# Substitutions in a minibinder against a pentacotripeptide repeat

The binder covered a largely helical surface of the pentacotripeptide-repeat region of a PRORP domain-containing protein from Pentapetalae. Leucines, methionines and aromatic residues filled the middle of this surface, with charged and polar side chains around its rim.

Target: MGKDGRLDTLMKLYMEMQGYSFRPSAPMYVSMIESYVKAGKLDAALRLWDEMKRVDFRPNFGLYTMIVESHAKSGKLDTAMSTFTDMEKAGFLPTSSTYSCLLEMHAASG

Starting binder: PPPPDDAGLSPEARARRRRQRRAMERLFLAGRAWVRAKDDGTLTPADRARLEREAERALARLDPDVDVARLRRIMMSLFNN

Co-folded model of the target and the binder:
């Protein structure tokens, strides 16, 4: 019942480590992003996503899919479309589920 | 790039930097393993003891300029949560 509190504490640890010129590993980025997406904390997930790319770690197919679909379902159109474009440019083929999420997002717009 | 690049460091300084990075990573992974096991309801007393030992070993390997007491407090807060 304290899942959000435990996640915030783990993030605090991560932030303290960054103060010592610690560079997180790719698995650490993936783990934290997945946790934040599952907790519905999409802004925190996106900040880590952007940082992961800034330090030249390549996100995998599953992570791209997770970011696109979570943001599409939440109505965050710019992020969903930008990430989808990047996913294709990275050579990943989106699934039918991903296309369906994007179509539902567009159908909800004017 | 953040964190700072290893370029320009002596071989000895680079090795020290790698050891500290590994210690920090082990500390984080111990905390993550704790959170996952606690959230999933699969944390045993043996796992708790092991993860606490792993965290203390990682803390012991950090360079003297790291505020180990602060990192330990965060880890203990996690383990007591």

The 81-residue minibinder met the target mainly through helices 1 and 3. Nothing was measured in the lab: every structure and every effect came from a prediction model. Each mutant was built on and compared with the baseline, the best design up to that point.

## P4S + K38R + V66I

Binder Pro4 had no steady contact, Lys38 lay against target Arg6, and Val66 against target Tyr20. The mutant ranked about level and was not kept. Ser4 stayed free, Ile66 still met Tyr20, and Arg38 held a positive charge beside Arg6, so the chemistry changed little.

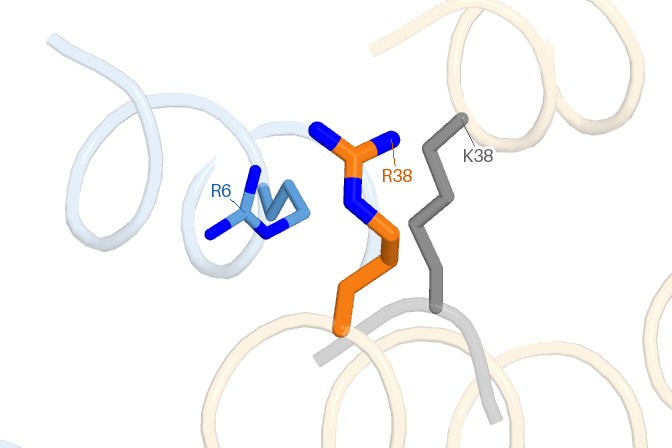
K38R beside target Arg6, with the old side chain gray, the new one orange and target residues blue. Here and below, any dashes link polar atoms that lie close in one sampled model; the text follows the consensus of the predictions, so the two can differ.

## D5E

Asp5, in the binder's opening loop, had no stable partner. Predicted binding was essentially unchanged, and the baseline stood. The longer Glu5 only grazed target Ser21 and Arg23, probably too loosely to matter.

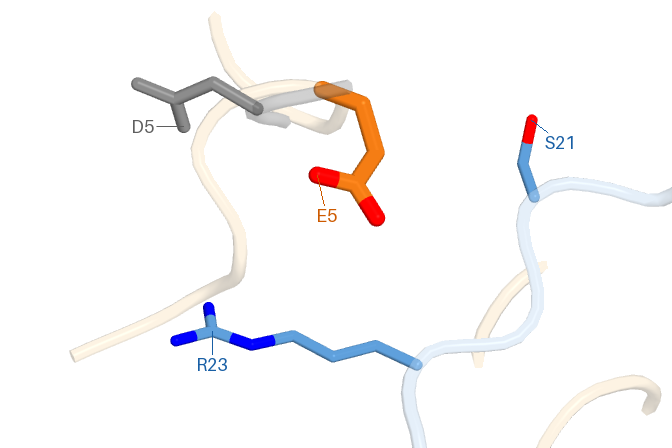
D5E with target Ser21 and Arg23.

## L27E

Leu27, on binder helix 1, rested on target Met17. Glutamate was predicted to impair binding severely and was dropped. The model could no longer place the binder with confidence, plausibly because burying a carboxylate against a nonpolar patch is costly.

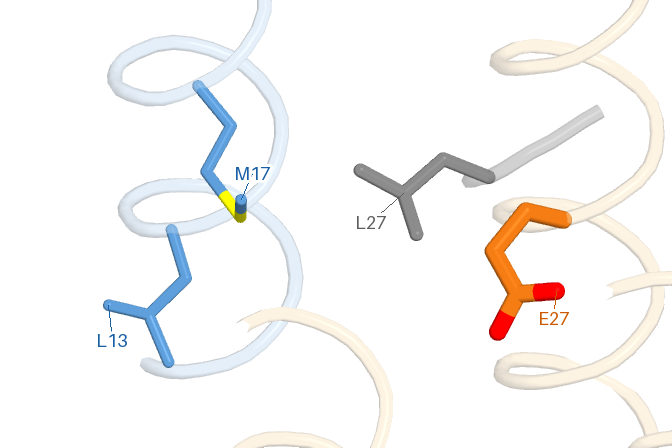
L27E with target Leu13 and Met17.

## M24F + R32L + N81Q

Binder Met24 sat among target Met17, Tyr20 and Phe22. Arg32 touched target Leu10 and hydrogen-bonded to Ser31, while the binder's terminal Asn81 made a backbone hydrogen bond to target Arg6.

This mutant ranked far higher and became the baseline. Phe24 and Leu32 kept the same neighbours, and Gln81 added hydrogen bonds to the target's Arg6 backbone and Thr9. Binder Arg36 also bonded to the backbone of target Ser31. An aromatic ring among aromatics and an uncharged side chain beside Leu10 could both have helped, but their effects were not separated.

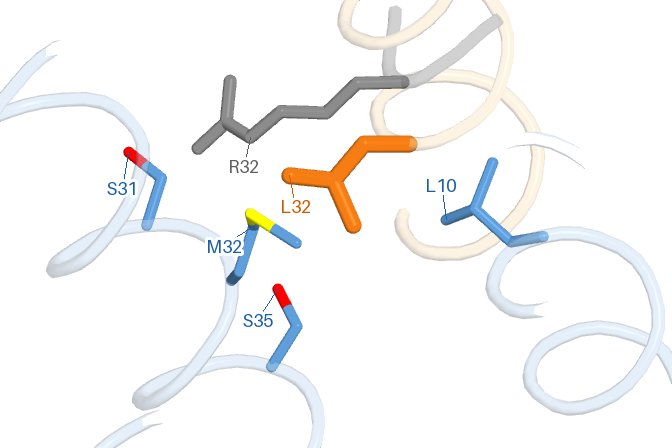
R32L with target Leu10, Ser31, Met32 and Ser35.

## Q81N

This reversion removed binder Gln81, which bonded to target Arg6 and Thr9. The ranking barely moved, so Gln81 stayed. Asn81 lost those bonds and touched target Met1 instead, suggesting that the preceding gain came mainly from M24F, R32L or both.

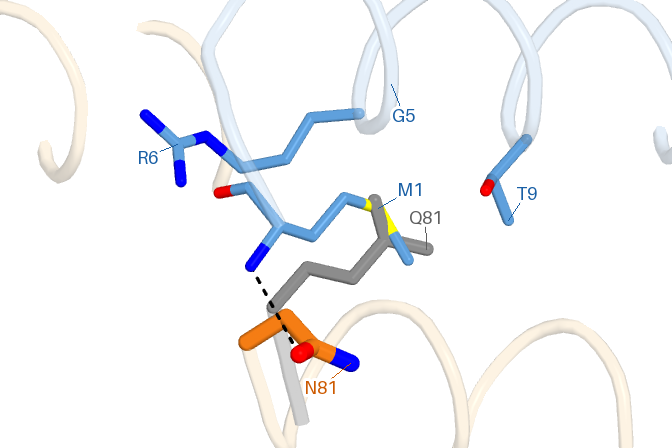
Q81N with target Met1, Arg6 and Thr9.

## R21K + L32F + R36I

Binder Arg21 touched target Phe22 and bonded to the Arg23 backbone, and Leu32 met target Leu10 and Ser31. Binder Arg36 hydrogen-bonded to target Ser31 and Ser35 and formed a salt bridge with Glu34.

The combination ranked lower and was discarded. Lys21 kept the backbone bond and Phe32 reached target Met32, Ser35 and Tyr36, but Ile36 only brushed the surface. The loss of Arg36's polar bonds or the bulk of Phe32 may have been responsible.

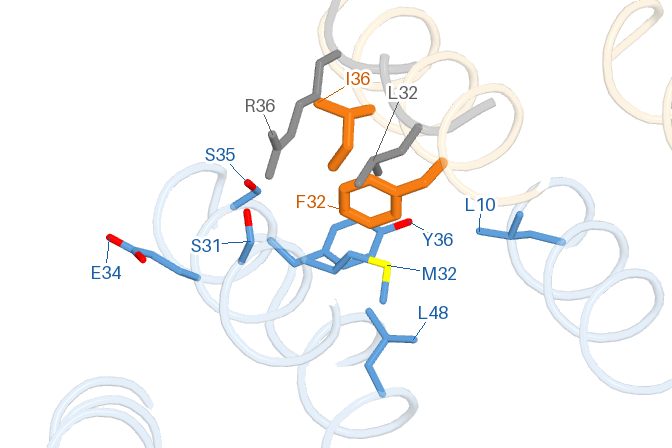
L32F and R36I with target Leu10, Ser31, Glu34, Ser35 and Tyr36.

## R21Y

Binder Arg21 lay against target Phe22 and bonded to the Arg23 backbone. Tyrosine made no appreciable difference to the ranking and was not adopted. It preserved both interactions, so neither appeared to require arginine.

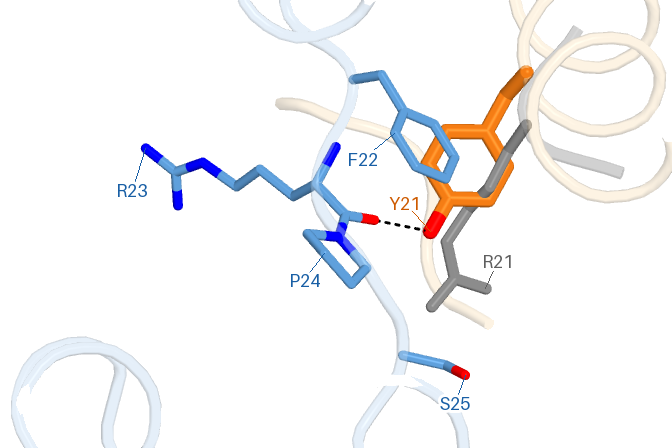
R21Y with target Phe22 and Arg23.

## L32H + I74W + L78V

Binder Leu32 contacted target Leu10 and Ser31. On helix 3, Ile74 lay across target Lys12, Leu13 and Glu16, and Leu78 across Arg6 and Thr9.

The mutant ranked far lower and was rejected. His32 hydrogen-bonded to target Ser31 and Ser35, and Trp74 kept the same neighbours, but Val78 lost Arg6 and binder Arg36 lost its Ser31 bond. Polarity beside Leu10, crowding at 74 or a shorter reach at 78 could each have contributed.

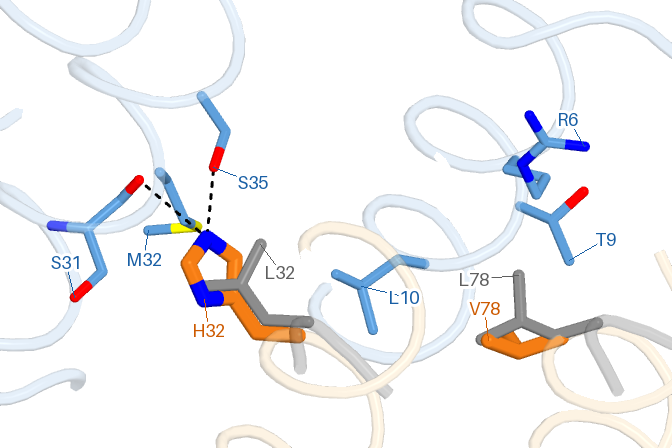
L32H and L78V with target Arg6, Thr9, Leu10, Ser31 and Ser35.

## L32F + D67Q + I74V

Binder Leu32 touched target Leu10 and Ser31, Asp67 made a backbone hydrogen bond to target Tyr20, and Ile74 spanned target Lys12, Leu13 and Glu16. Together the substitutions were predicted to impair binding, and none was kept.

Gln67 retained the backbone bond, but Phe32 lost Leu10 and Val74 no longer reached Glu16. Binder Arg36 also let go of target Ser31 and Glu34. A poorer fit at 32 or 74 seemed the likeliest cause.

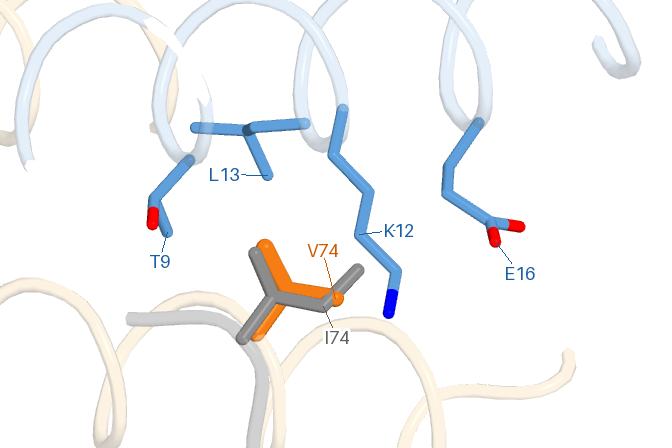
I74V with target Lys12, Leu13 and Glu16.

## W34D + R36H + L71H

Binder Trp34 only skimmed target Arg6, Arg36 bonded to target Ser31, Glu34 and Ser35, and Leu71 leaned on target Glu16. The ranking fell sharply, leaving the baseline in place. With no reliable binding geometry, the cause could not be read from contacts. Replacing two hydrophobic residues with polar ones may have disturbed the binder's own packing.

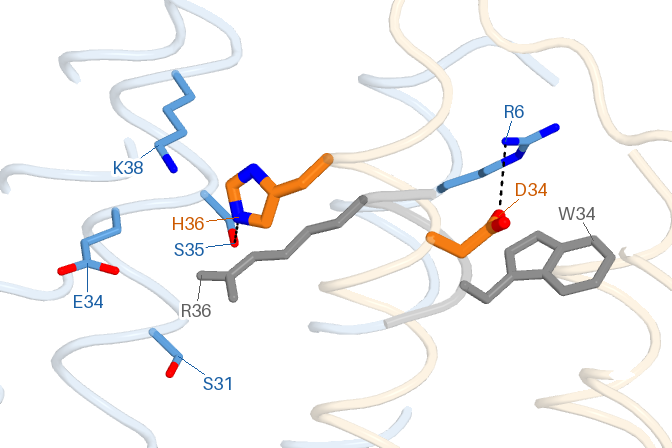
R36H and W34D with target Arg6, Ser31, Glu34 and Ser35.

## L27E + D39N + R70Y

Binder Leu27 covered target Leu13 and Met17, while Asp39 and Arg70 formed salt bridges with target Arg6 and Glu16, respectively. This mutant ranked far below the baseline and was set aside. Its placement on the target was uncertain. L27E alone had done the same to the starting design, so the result said little about the salt bridges.

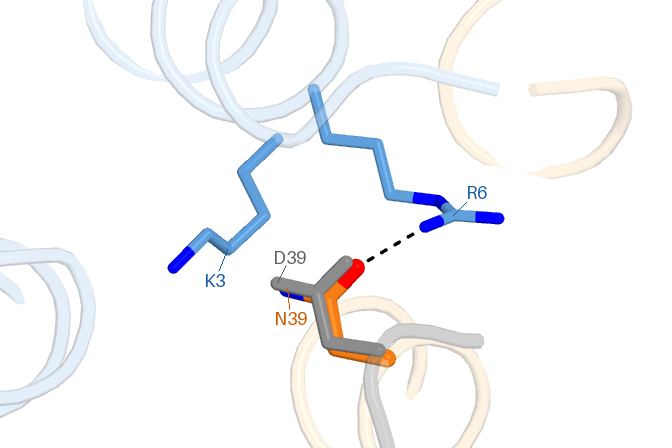
D39N with target Lys3 and Arg6.

## L27P + F28L + D39Y

Binder Leu27 met target Leu13 and Met17, Phe28 nestled among target Leu10, Tyr14, Met17, Met28 and Met32, and Asp39 paired with target Arg6. The mutant ranked roughly even and was not carried forward.

Pro27 kept Met17, Leu28 shifted toward target Leu13 and Phe22, and Tyr39 gave up the salt bridge. Proline usually strains a helix, but the patch stayed under nonpolar side chains, which may explain the tolerance.

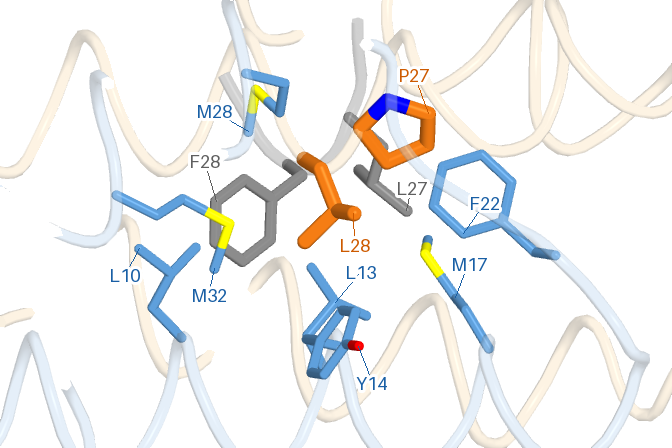
F28L and L27P with target Leu10, Leu13, Tyr14, Met17, Phe22 and Met28.

## W34F

Binder Trp34 had only a glancing contact with target Arg6. The substitution was neutral in the prediction, and Trp34 remained. Phe34 was just as peripheral, so the smaller ring apparently sufficed.

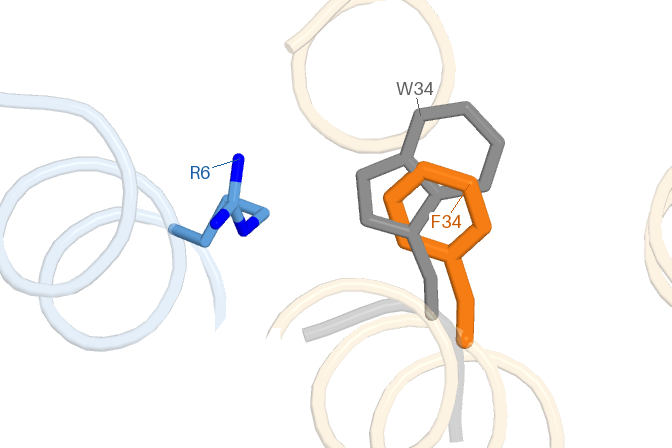
W34F with target Arg6.

## R21K

Binder Arg21, against target Phe22 and the Arg23 backbone, was now changed to lysine alone. The mutant ranked alongside the baseline without replacing it. Lys21 kept the charge and both contacts, which pointed to L32F or R36I as the source of the earlier decline with R21K.

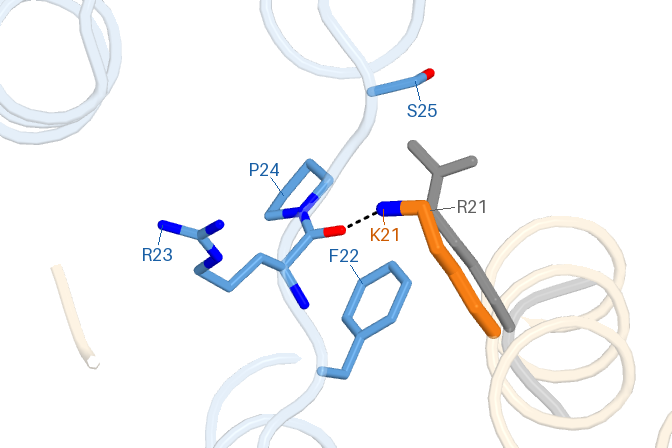
R21K with target Phe22 and Arg23.

## R21D

This substitution reversed the charge of binder Arg21, the neighbour of target Phe22 and Arg23. It was predicted to improve binding and became the baseline.

Asp21 retained the backbone bond and added a salt bridge to Arg23. Binder Asp6 also paired with Arg23, although binder Arg17 brought a like charge close. Since lysine and tyrosine had changed little, the gain probably came from supplying a negative partner rather than merely removing a positive one.

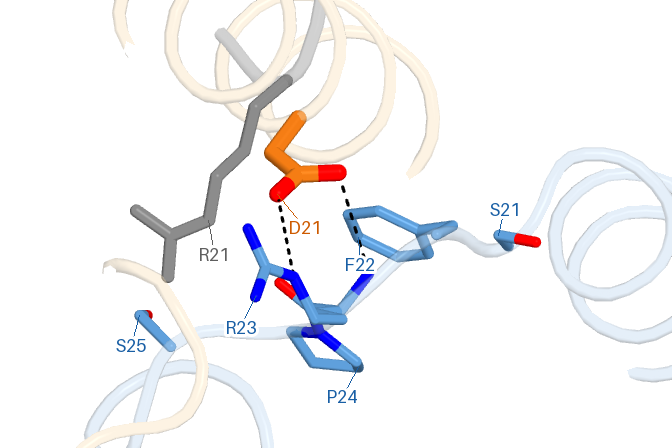
R21D with target Phe22, Arg23 and Pro24.

## P4E + E25L + L78I

Binder Pro4 grazed target Arg23. Glu25 touched target Phe22 and Met28 and hydrogen-bonded to Ser25, while Leu78 contacted target Arg6, Thr9 and Leu10. The mutant ranked far lower and was not retained.

Glu4 found no steady partner, Leu25 met target Met28 and Met32 but could not bond to Ser25, and Ile78 lost Arg6. Binder Asp6 lost its salt bridge to Arg23, and Asp21 its backbone bond. Removing Glu25 may have loosened the hold on this target loop, though L78I could also have contributed.

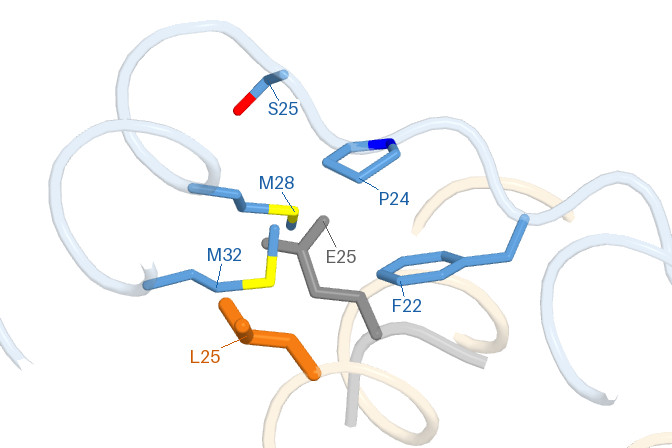
E25L with target Phe22, Ser25, Met28 and Met32.

## The resulting design

The best design carried R21D + M24F + R32L + N81Q. It ranked far above the start, with a confidently predicted interface.

Final binder: PPPPDDAGLSPEARARRRRQDRAFERLFLAGLAWVRAKDDGTLTPADRARLEREAERALARLDPDVDVARLRRIMMSLFNQ

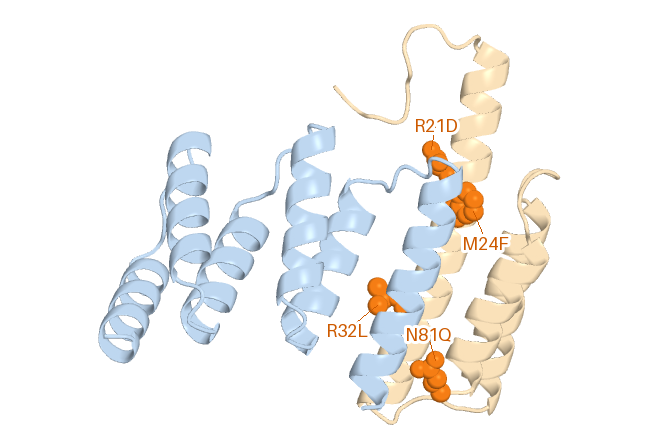
The final complex, with the target pale blue, the binder pale orange and side chains that differ from the start as orange spheres.

## What the predictions favored

The predictions favored a nonpolar centre, with binder Phe24, Leu27, Phe28 and Leu32 covering target Leu10, Leu13, Met17, Tyr20 and Phe22. Binder Ile74, Met75 and Leu78 extended this cover from helix 3. At the rim, an acid at binder position 21 facing target Arg23 gave the clearest single gain. Binder Glu25 at target Ser25 and Arg36 near target Ser35 looked worth keeping, though neither was tested alone. Binder positions 5 and 81 tolerated conservative changes, as did 34 with another aromatic ring.

The clearest thing to avoid was glutamate at binder position 27. Phenylalanine or histidine at 32, tryptophan or valine at 74, and valine or isoleucine at 78 appeared only in lower-ranking combinations, so the predictions leaned toward leucine at 32 and 78 and isoleucine at 74.